The target is a Fur family transcriptional regulator from Geobacteraceae: MNEKIQFKESKLQALEAGCRKNGFAMTVQRRVIMEALAERTDHPTADQLYDTVKGRLRGISRTTVYRVLETLVGIGVAQKISNPEAKARFDADTERHHHAVCSRCQRVSDIHDPQLNSLPIPAGEIGGFTITDYSINFSGLCADCR

The starting design is an 85-residue minibinder: DRRRERLVRRFVLDTRDGDRITAYVLRDPSGPTLKLFLHVGAGIRLEITMRPPPGADPEAGRFTAPDVDELEALIEAVRAVLRHR

Predicted structure:
């Protein structure tokens, strides 16, 4: 319980610092969206997060929520969980961790496994692009879809 | 739905062991990063996050296919760790 409050506070501090470093204003929209994302553990899509925040931010559009999420990812305070076969999901936890994805309902669960965090991924380049991070995604059926 | 991420490249590569690898590179519209997805086992996908070289335009399709030997070595190293789980 105290850990969730500390996590949310740390993410708001990171947002403020990231905004300052990148010349962005610490707007109400950015703060409220960051808070809402940090409160979630179910890795929401942008549309799901919009449904959460539209009652907190009068008149906000889906496009605005998506643009703020893109800013949060771009400054490194949030992470996008990409899936070529589904809508992207978002996560306030930017520490390296891995995911289990339900192949039927697309629910995403966290996997925190130190052995997976030390895979022998080269620190070099692939196709001229610099490798900055990795994660492992396991697919299967969740308990509800079994 | 899928409009927020764009497929930049799909590679189909054959390893020396005769395996076929399908890899995806997706553009992340939130910034100048790309994601490479590699299947390393049944139901197991490695996602690698990459940053383009300075001044590169990922939309121009200048991302080249990775070296098959490098990908094969990476996949086998990851498989070795997963086998001990």
């Amino acid at each position: 319980m105290n850990e969730k409050i500390q996590f949310k506070e740390s993410k708001l501090q990171a947002l403020e610092a990231g905004c300052r470093k990148n010349g962005f204003a610490m707007t109400v929209q950015r703060r409220v969206i960051m808070e809402a994302l940090a409160e979630r553990t179910d890795h929401p899509t942008a549309d799901q997060l919009y449904d959460t925040v539209k009652g907190r931010l009068r008149g906000i559009s889906r496009t605005t929520v998506y643009r703020v999420l893109e800013t949060l990812v771009g400054i490194g305070v949030a992470q996008k969980i990409s899936n070529p076969e589904a809508k992207a999901r978002f996560d306030a936890d930017t520490e390296r961790h891995h995911h289990a994805v339900c192949s039927r309902c697309q629910r995403v669960s966290d996997i925190h496994d130190p052995q997976l965090n030390s895979l022998p991924i080269p620190a070099g380049e692939i196709g001229g692009f610099t490798i900055t991070d990795y994660s492992i995604n396991f697919s299967g059926l969740c308990a509800d879809c079994r | 739905d899928r409009r927020r991420e764009r497929l930049v490249r799909r590679f189909v590569l054959d390893t020396r062991d005769g395996d076929r690898i399908t890899a995806y590179v997706l553009r992340d519209p939130s910034g100048p990063t790309l994601k490479l997805f590699l299947h390393v086992g049944a139901g197991i996908r490695l996602e690698i996050t990459m940053r383009p070289p300075p001044g590169a335009d990922p939309e121009a399709g200048r991302f080249t296919a990775p070296d098959v030997d490098e990908l094969e070595a990476l996949i086998e190293a990851v498989r070795a760790v997963l086998r001990h789980r």

The binder's fourth strand pairs with the target strand T130 to S139. Nearby, its helix and loops cover target L119, I121, I126 and F129, while its sheet meets the target loop around S82 and P84. All structures here, and every gain or loss in binding, come from computation and have not been checked by experiment.

The first step changes binder G to Q at position 43 and F to S at 63, both in loops. G43 makes a backbone hydrogen bond with target S139, and F63 rests against target I126, G127 and F129. Predicted affinity falls sharply. Q43 keeps the bond, but S63 has no stable partner, so lost aromatic packing is the likelier cause.

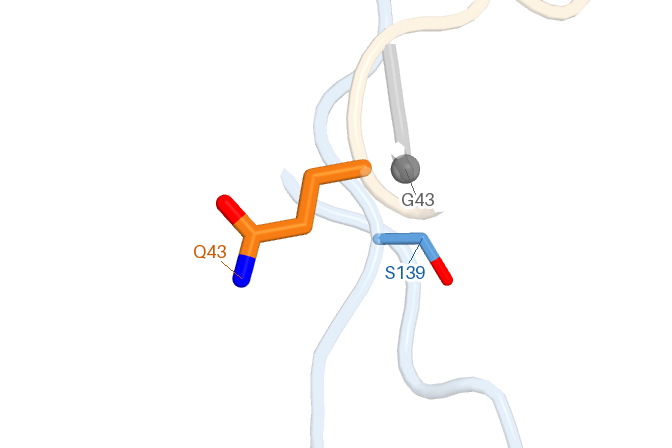
G to Q at 43 beside target S139, with the old side chain gray, the new one orange and target residues blue. In every panel, a dashed line is a polar contact in that particular model; the text follows the consensus of the predictions, so the two can differ.

Next come L to G at 46, in the pairing strand, and P to D at 52, just beyond it. L46 contacts target Y134 and I136, and P52 contacts target F129. The variant ranks far lower and cannot be placed reliably on the target, plausibly because both substitutions remove nonpolar contacts.

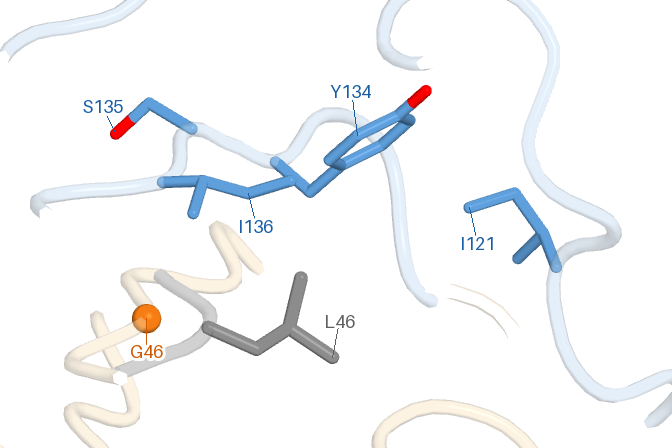
L to G at 46, with target I121, Y134 and I136.

In the same strand, I to K at 44 accompanies E to V at 47. I44 lies against target F138, and E47 pairs with target S135. The combination is predicted to be neutral and is not kept. Both contacts survive, probably because lysine's long carbon chain can still pack and valine offers the same backbone.

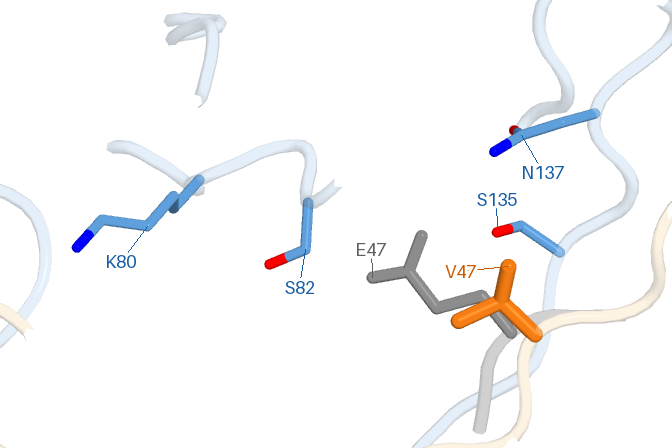
E to V at 47, with target S82, S135 and N137.

The next step alters loops: R to Q at 2, P to K at 29 and G to P at 43. R2 has no regular partner, P29 grazes target E70, and G43 bonds to target S139. Predicted affinity decreases. Q2 only brushes target D47 and Y66, K29 sits free, and P43 loses the backbone bond. Proline lacks an amide hydrogen, which may fray the pairing.

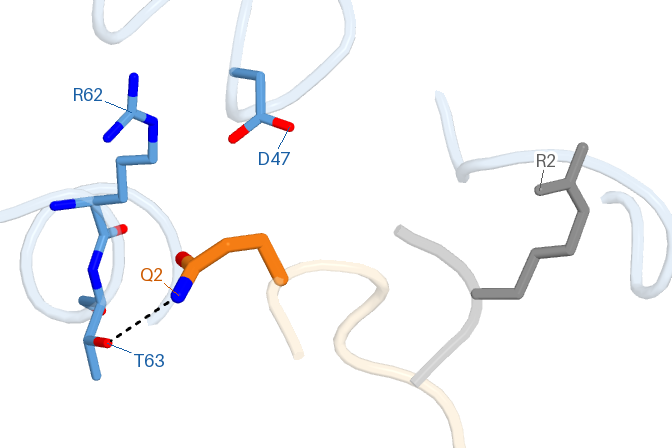
R to Q at 2, with the old binder overlaid on the new pose near target D47, R62 and T63.

G to R at 43 is then combined with M to A at 50, where the strand methionine touches target I126, F129 and I131. This ranks lower than the baseline. R43 retains glycine's bond to target S139, while A50 contacts target F129, T130 and I131 but misses I126. Alanine may be too short to fill this patch.

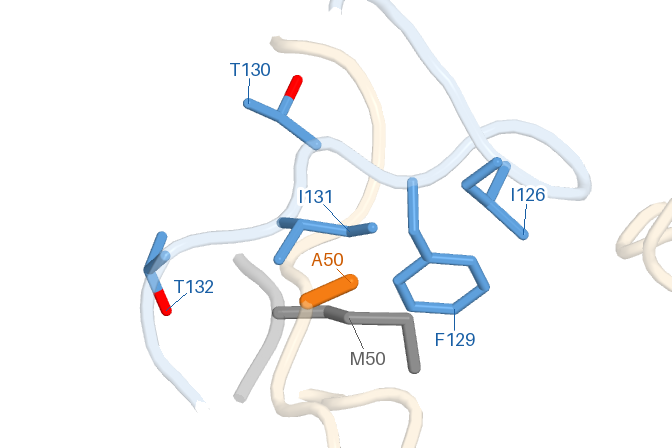
M to A at 50, with target I126, F129 and I131.

Still on the starting design, G to Q at loop position 31 joins E to A at 70 and L to Q at 74 in the helix. Of these, only L74 has steady contacts, with target I121 and P122. Predicted affinity rises, and this becomes the baseline. Q31 hydrogen bonds to the backbone of target E70 and leans on target V73, Q74 still meets target P122, and binder A70 stays uninvolved. The new loop contact could explain the gain, though no substitution is tested alone.

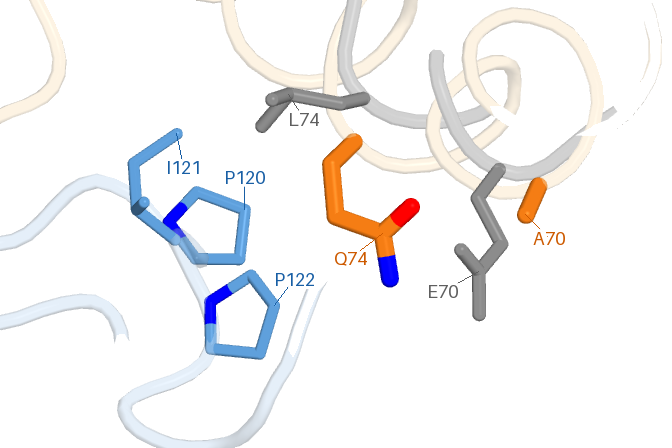
L to Q at 74 and E to A at 70, with target P120, I121 and P122.

The following step makes R to F at loop position 4 and L to D at 46. R4 skims target Y66, and L46 sits among target I121, Y134 and I136. The pair is predicted to be strongly deleterious, and no dependable bound arrangement emerges. As with glycine earlier, the suspicion is that this nonpolar patch needs a hydrophobic side chain.

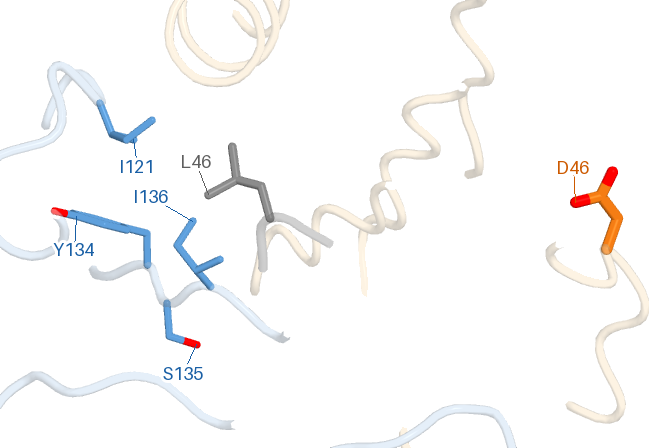
L to D at 46, overlaid on the earlier pose with target I121, Y134 and I136.

Another step combines E to Y at 5, E to Q at 47 and M to Y at 50. Loop residue E5 bonds to target S82, E47 to target S135 and N137, and M50 touches target F129. The design ranks lower. The binder shifts: Y5 meets target P84, Y50 meets target P122, I131 and Y134, and Q47 takes target N137 as its backbone partner. The salt bridge from binder D28 to target K80 disappears. Perhaps the bulky tyrosine at 50 pushes the strand out of register.

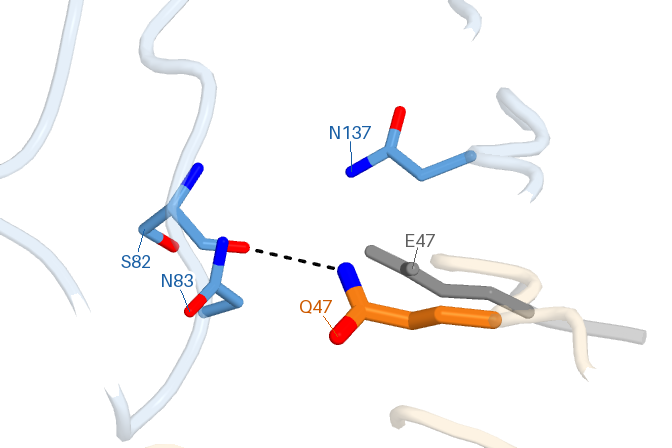
E to Q at 47, with the old binder overlaid on the new pose near target S82, N83 and N137.

In the second strand, T to E at 22 and Y to A at 24 replace residues with no lasting target contact in the baseline. Predicted affinity increases, and both are carried forward. Neither new residue engages the target, so the contacts do not explain the gain.

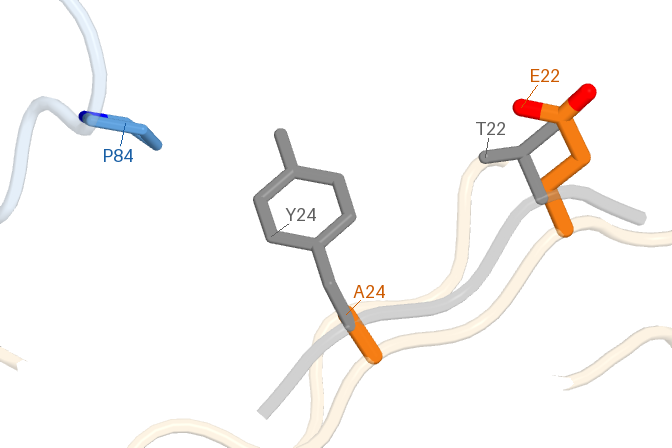
Y to A at 24 and T to E at 22, with target P84.

Next are K to R at 35, in the third strand, and M to R at 50. K35 bonds to target S82 and the backbone of target K80, while M50 contacts target F129. Predicted affinity falls steeply, leaving no trustworthy model of the complex. A charge at 50 probably suits that hydrophobic patch poorly, although R35 may contribute.

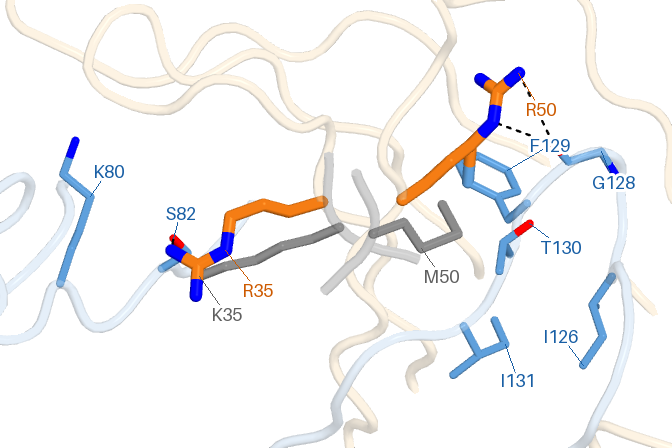
M to R at 50 and K to R at 35, with target K80, S82, I126 and F129.

L to F at 36 comes with P to G at 53. Strand residue L36 has no steady partner, and loop residue P53 rests on target G128 and F129. The substitutions are predicted to be harmless, and the baseline stays. F36 remains unengaged, while G53 forms a backbone bond with target G128 that may offset the lost packing.

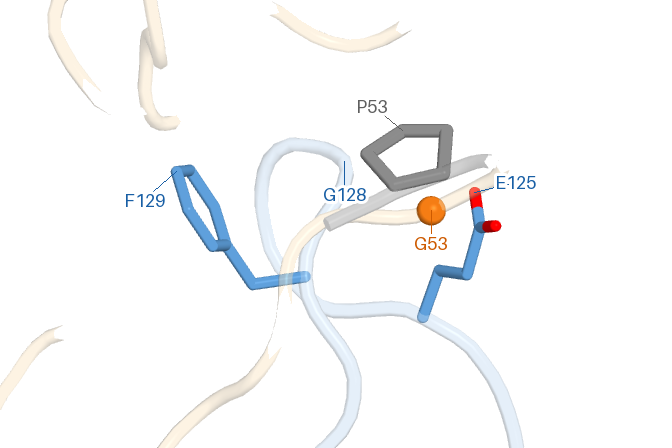
P to G at 53, with target E125, G128 and F129.

Then I to H at 44 is paired with D to E at helix position 67. The original residues contact target F138 and I126, respectively. This step is predicted to be harmful. Both contacts persist, and H44 and E67 add bonds to the backbones of target S139 and G127. However, binder G43 loses its bond to target S139 and binder R3 its salt bridge to target E70, which may outweigh the additions.

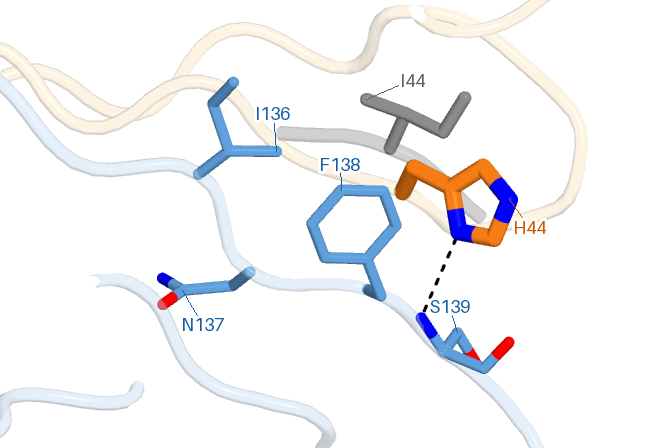
I to H at 44, with target F138 and S139.

The next substitutions are F to H at 63 and L to Q at helix position 71. Both old residues touch target I126, and F63 also covers target G127 and F129. Predicted affinity decreases. H63 loses these contacts and Q71 hardly reaches I126, suggesting again that this target loop prefers nonpolar partners here.

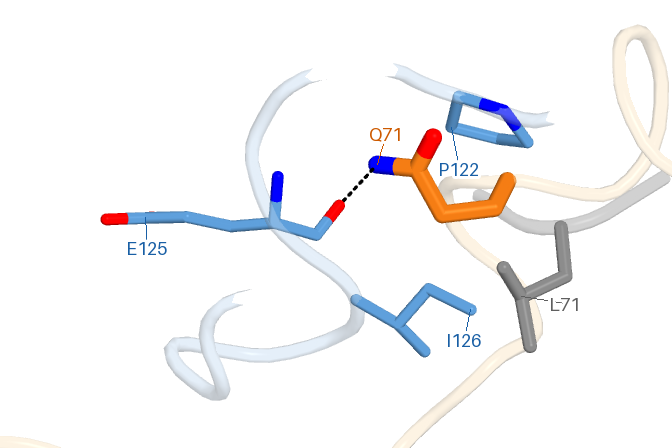
L to Q at 71, with the old binder overlaid on the new pose near target P122, E125 and I126.

R to S at 45 is tried with G to L at 61. Strand residue R45 pairs with target N137 and bonds to the backbone of target S82, while loop residue G61 just grazes target F129. The variant ranks higher and becomes the baseline. S45 preserves the strand pairing, and L61 settles against target G127 and F129. Extra hydrophobic cover is a plausible reason, though the two effects cannot be separated.

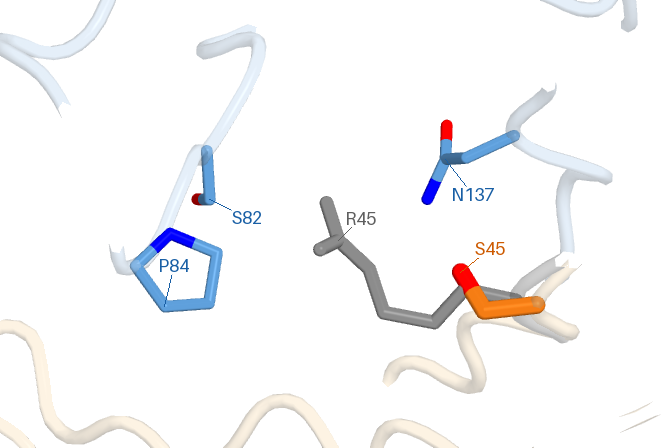
R to S at 45, with target S82, P84 and N137.

P to F at loop position 58 accompanies V to F at helix position 81. P58 lightly touches target F129, and V81 contacts target Q115 and L116. Predicted affinity falls. Neither ring finds a new partner, while binder M50 loses target I126 and binder V78 loses target L119. The added bulk may disturb nearby packing.

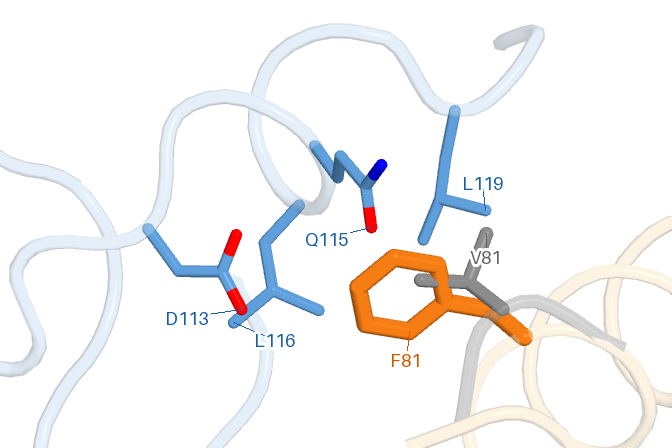
V to F at 81, with target Q115, L116 and L119.

A to S at loop position 60 and H to S at helix position 84 change residues without stable target contacts. The ranking is essentially unchanged, and neither is kept. S60 stays free and S84 only brushes target Q115, consistent with peripheral positions.

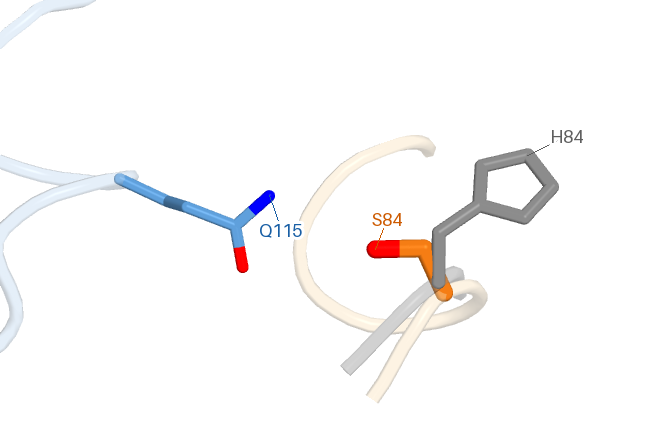
H to S at 84, with target Q115.

The best design therefore carries E22, A24, Q31, S45, L61, A70 and Q74, and ranks far higher than the start in predicted binding. Its sequence is: DRRRERLVRRFVLDTRDGDRIEAAVLRDPSQPTLKLFLHVGAGISLEITMRPPPGADPEALRFTAPDVDALEAQIEAVRAVLRHR

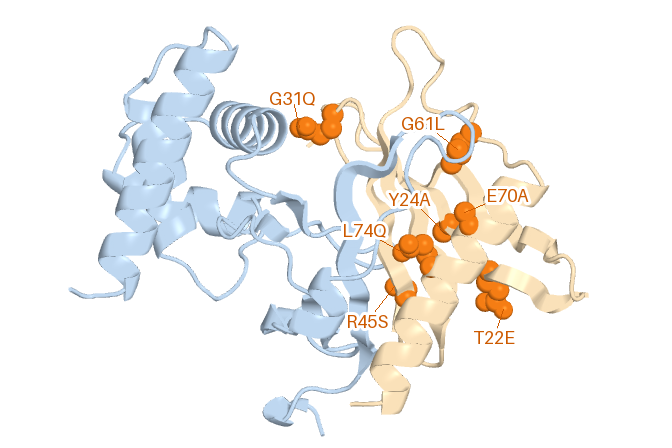
The final complex, with the target pale blue, the binder pale orange and side chains that differ from the start as orange spheres.

Overall, the predictions favor a binder whose residues 43 to 51 pair in register with target T130 to S139, with a hydrophobic side chain such as leucine at 46 against target Y134 and I136. They also favor nonpolar cover over target I126 and F129, supplied here by binder M50, L61, F63 and L71. Toward the edges, the best model uses polar contacts: binder Q31 with the backbone of target E70, binder K35 with target S82, and binder D28 with target K80. Binder positions 45 and 47 appear more tolerant, probably because they pair through the backbone.

Since substitutions always come in groups, the warnings are inferences. The predictions argue against glycine or aspartate at 46, tiny, aromatic or charged residues at 50, polar residues at 63, replacing the glycine at 43, and extra bulk at 81.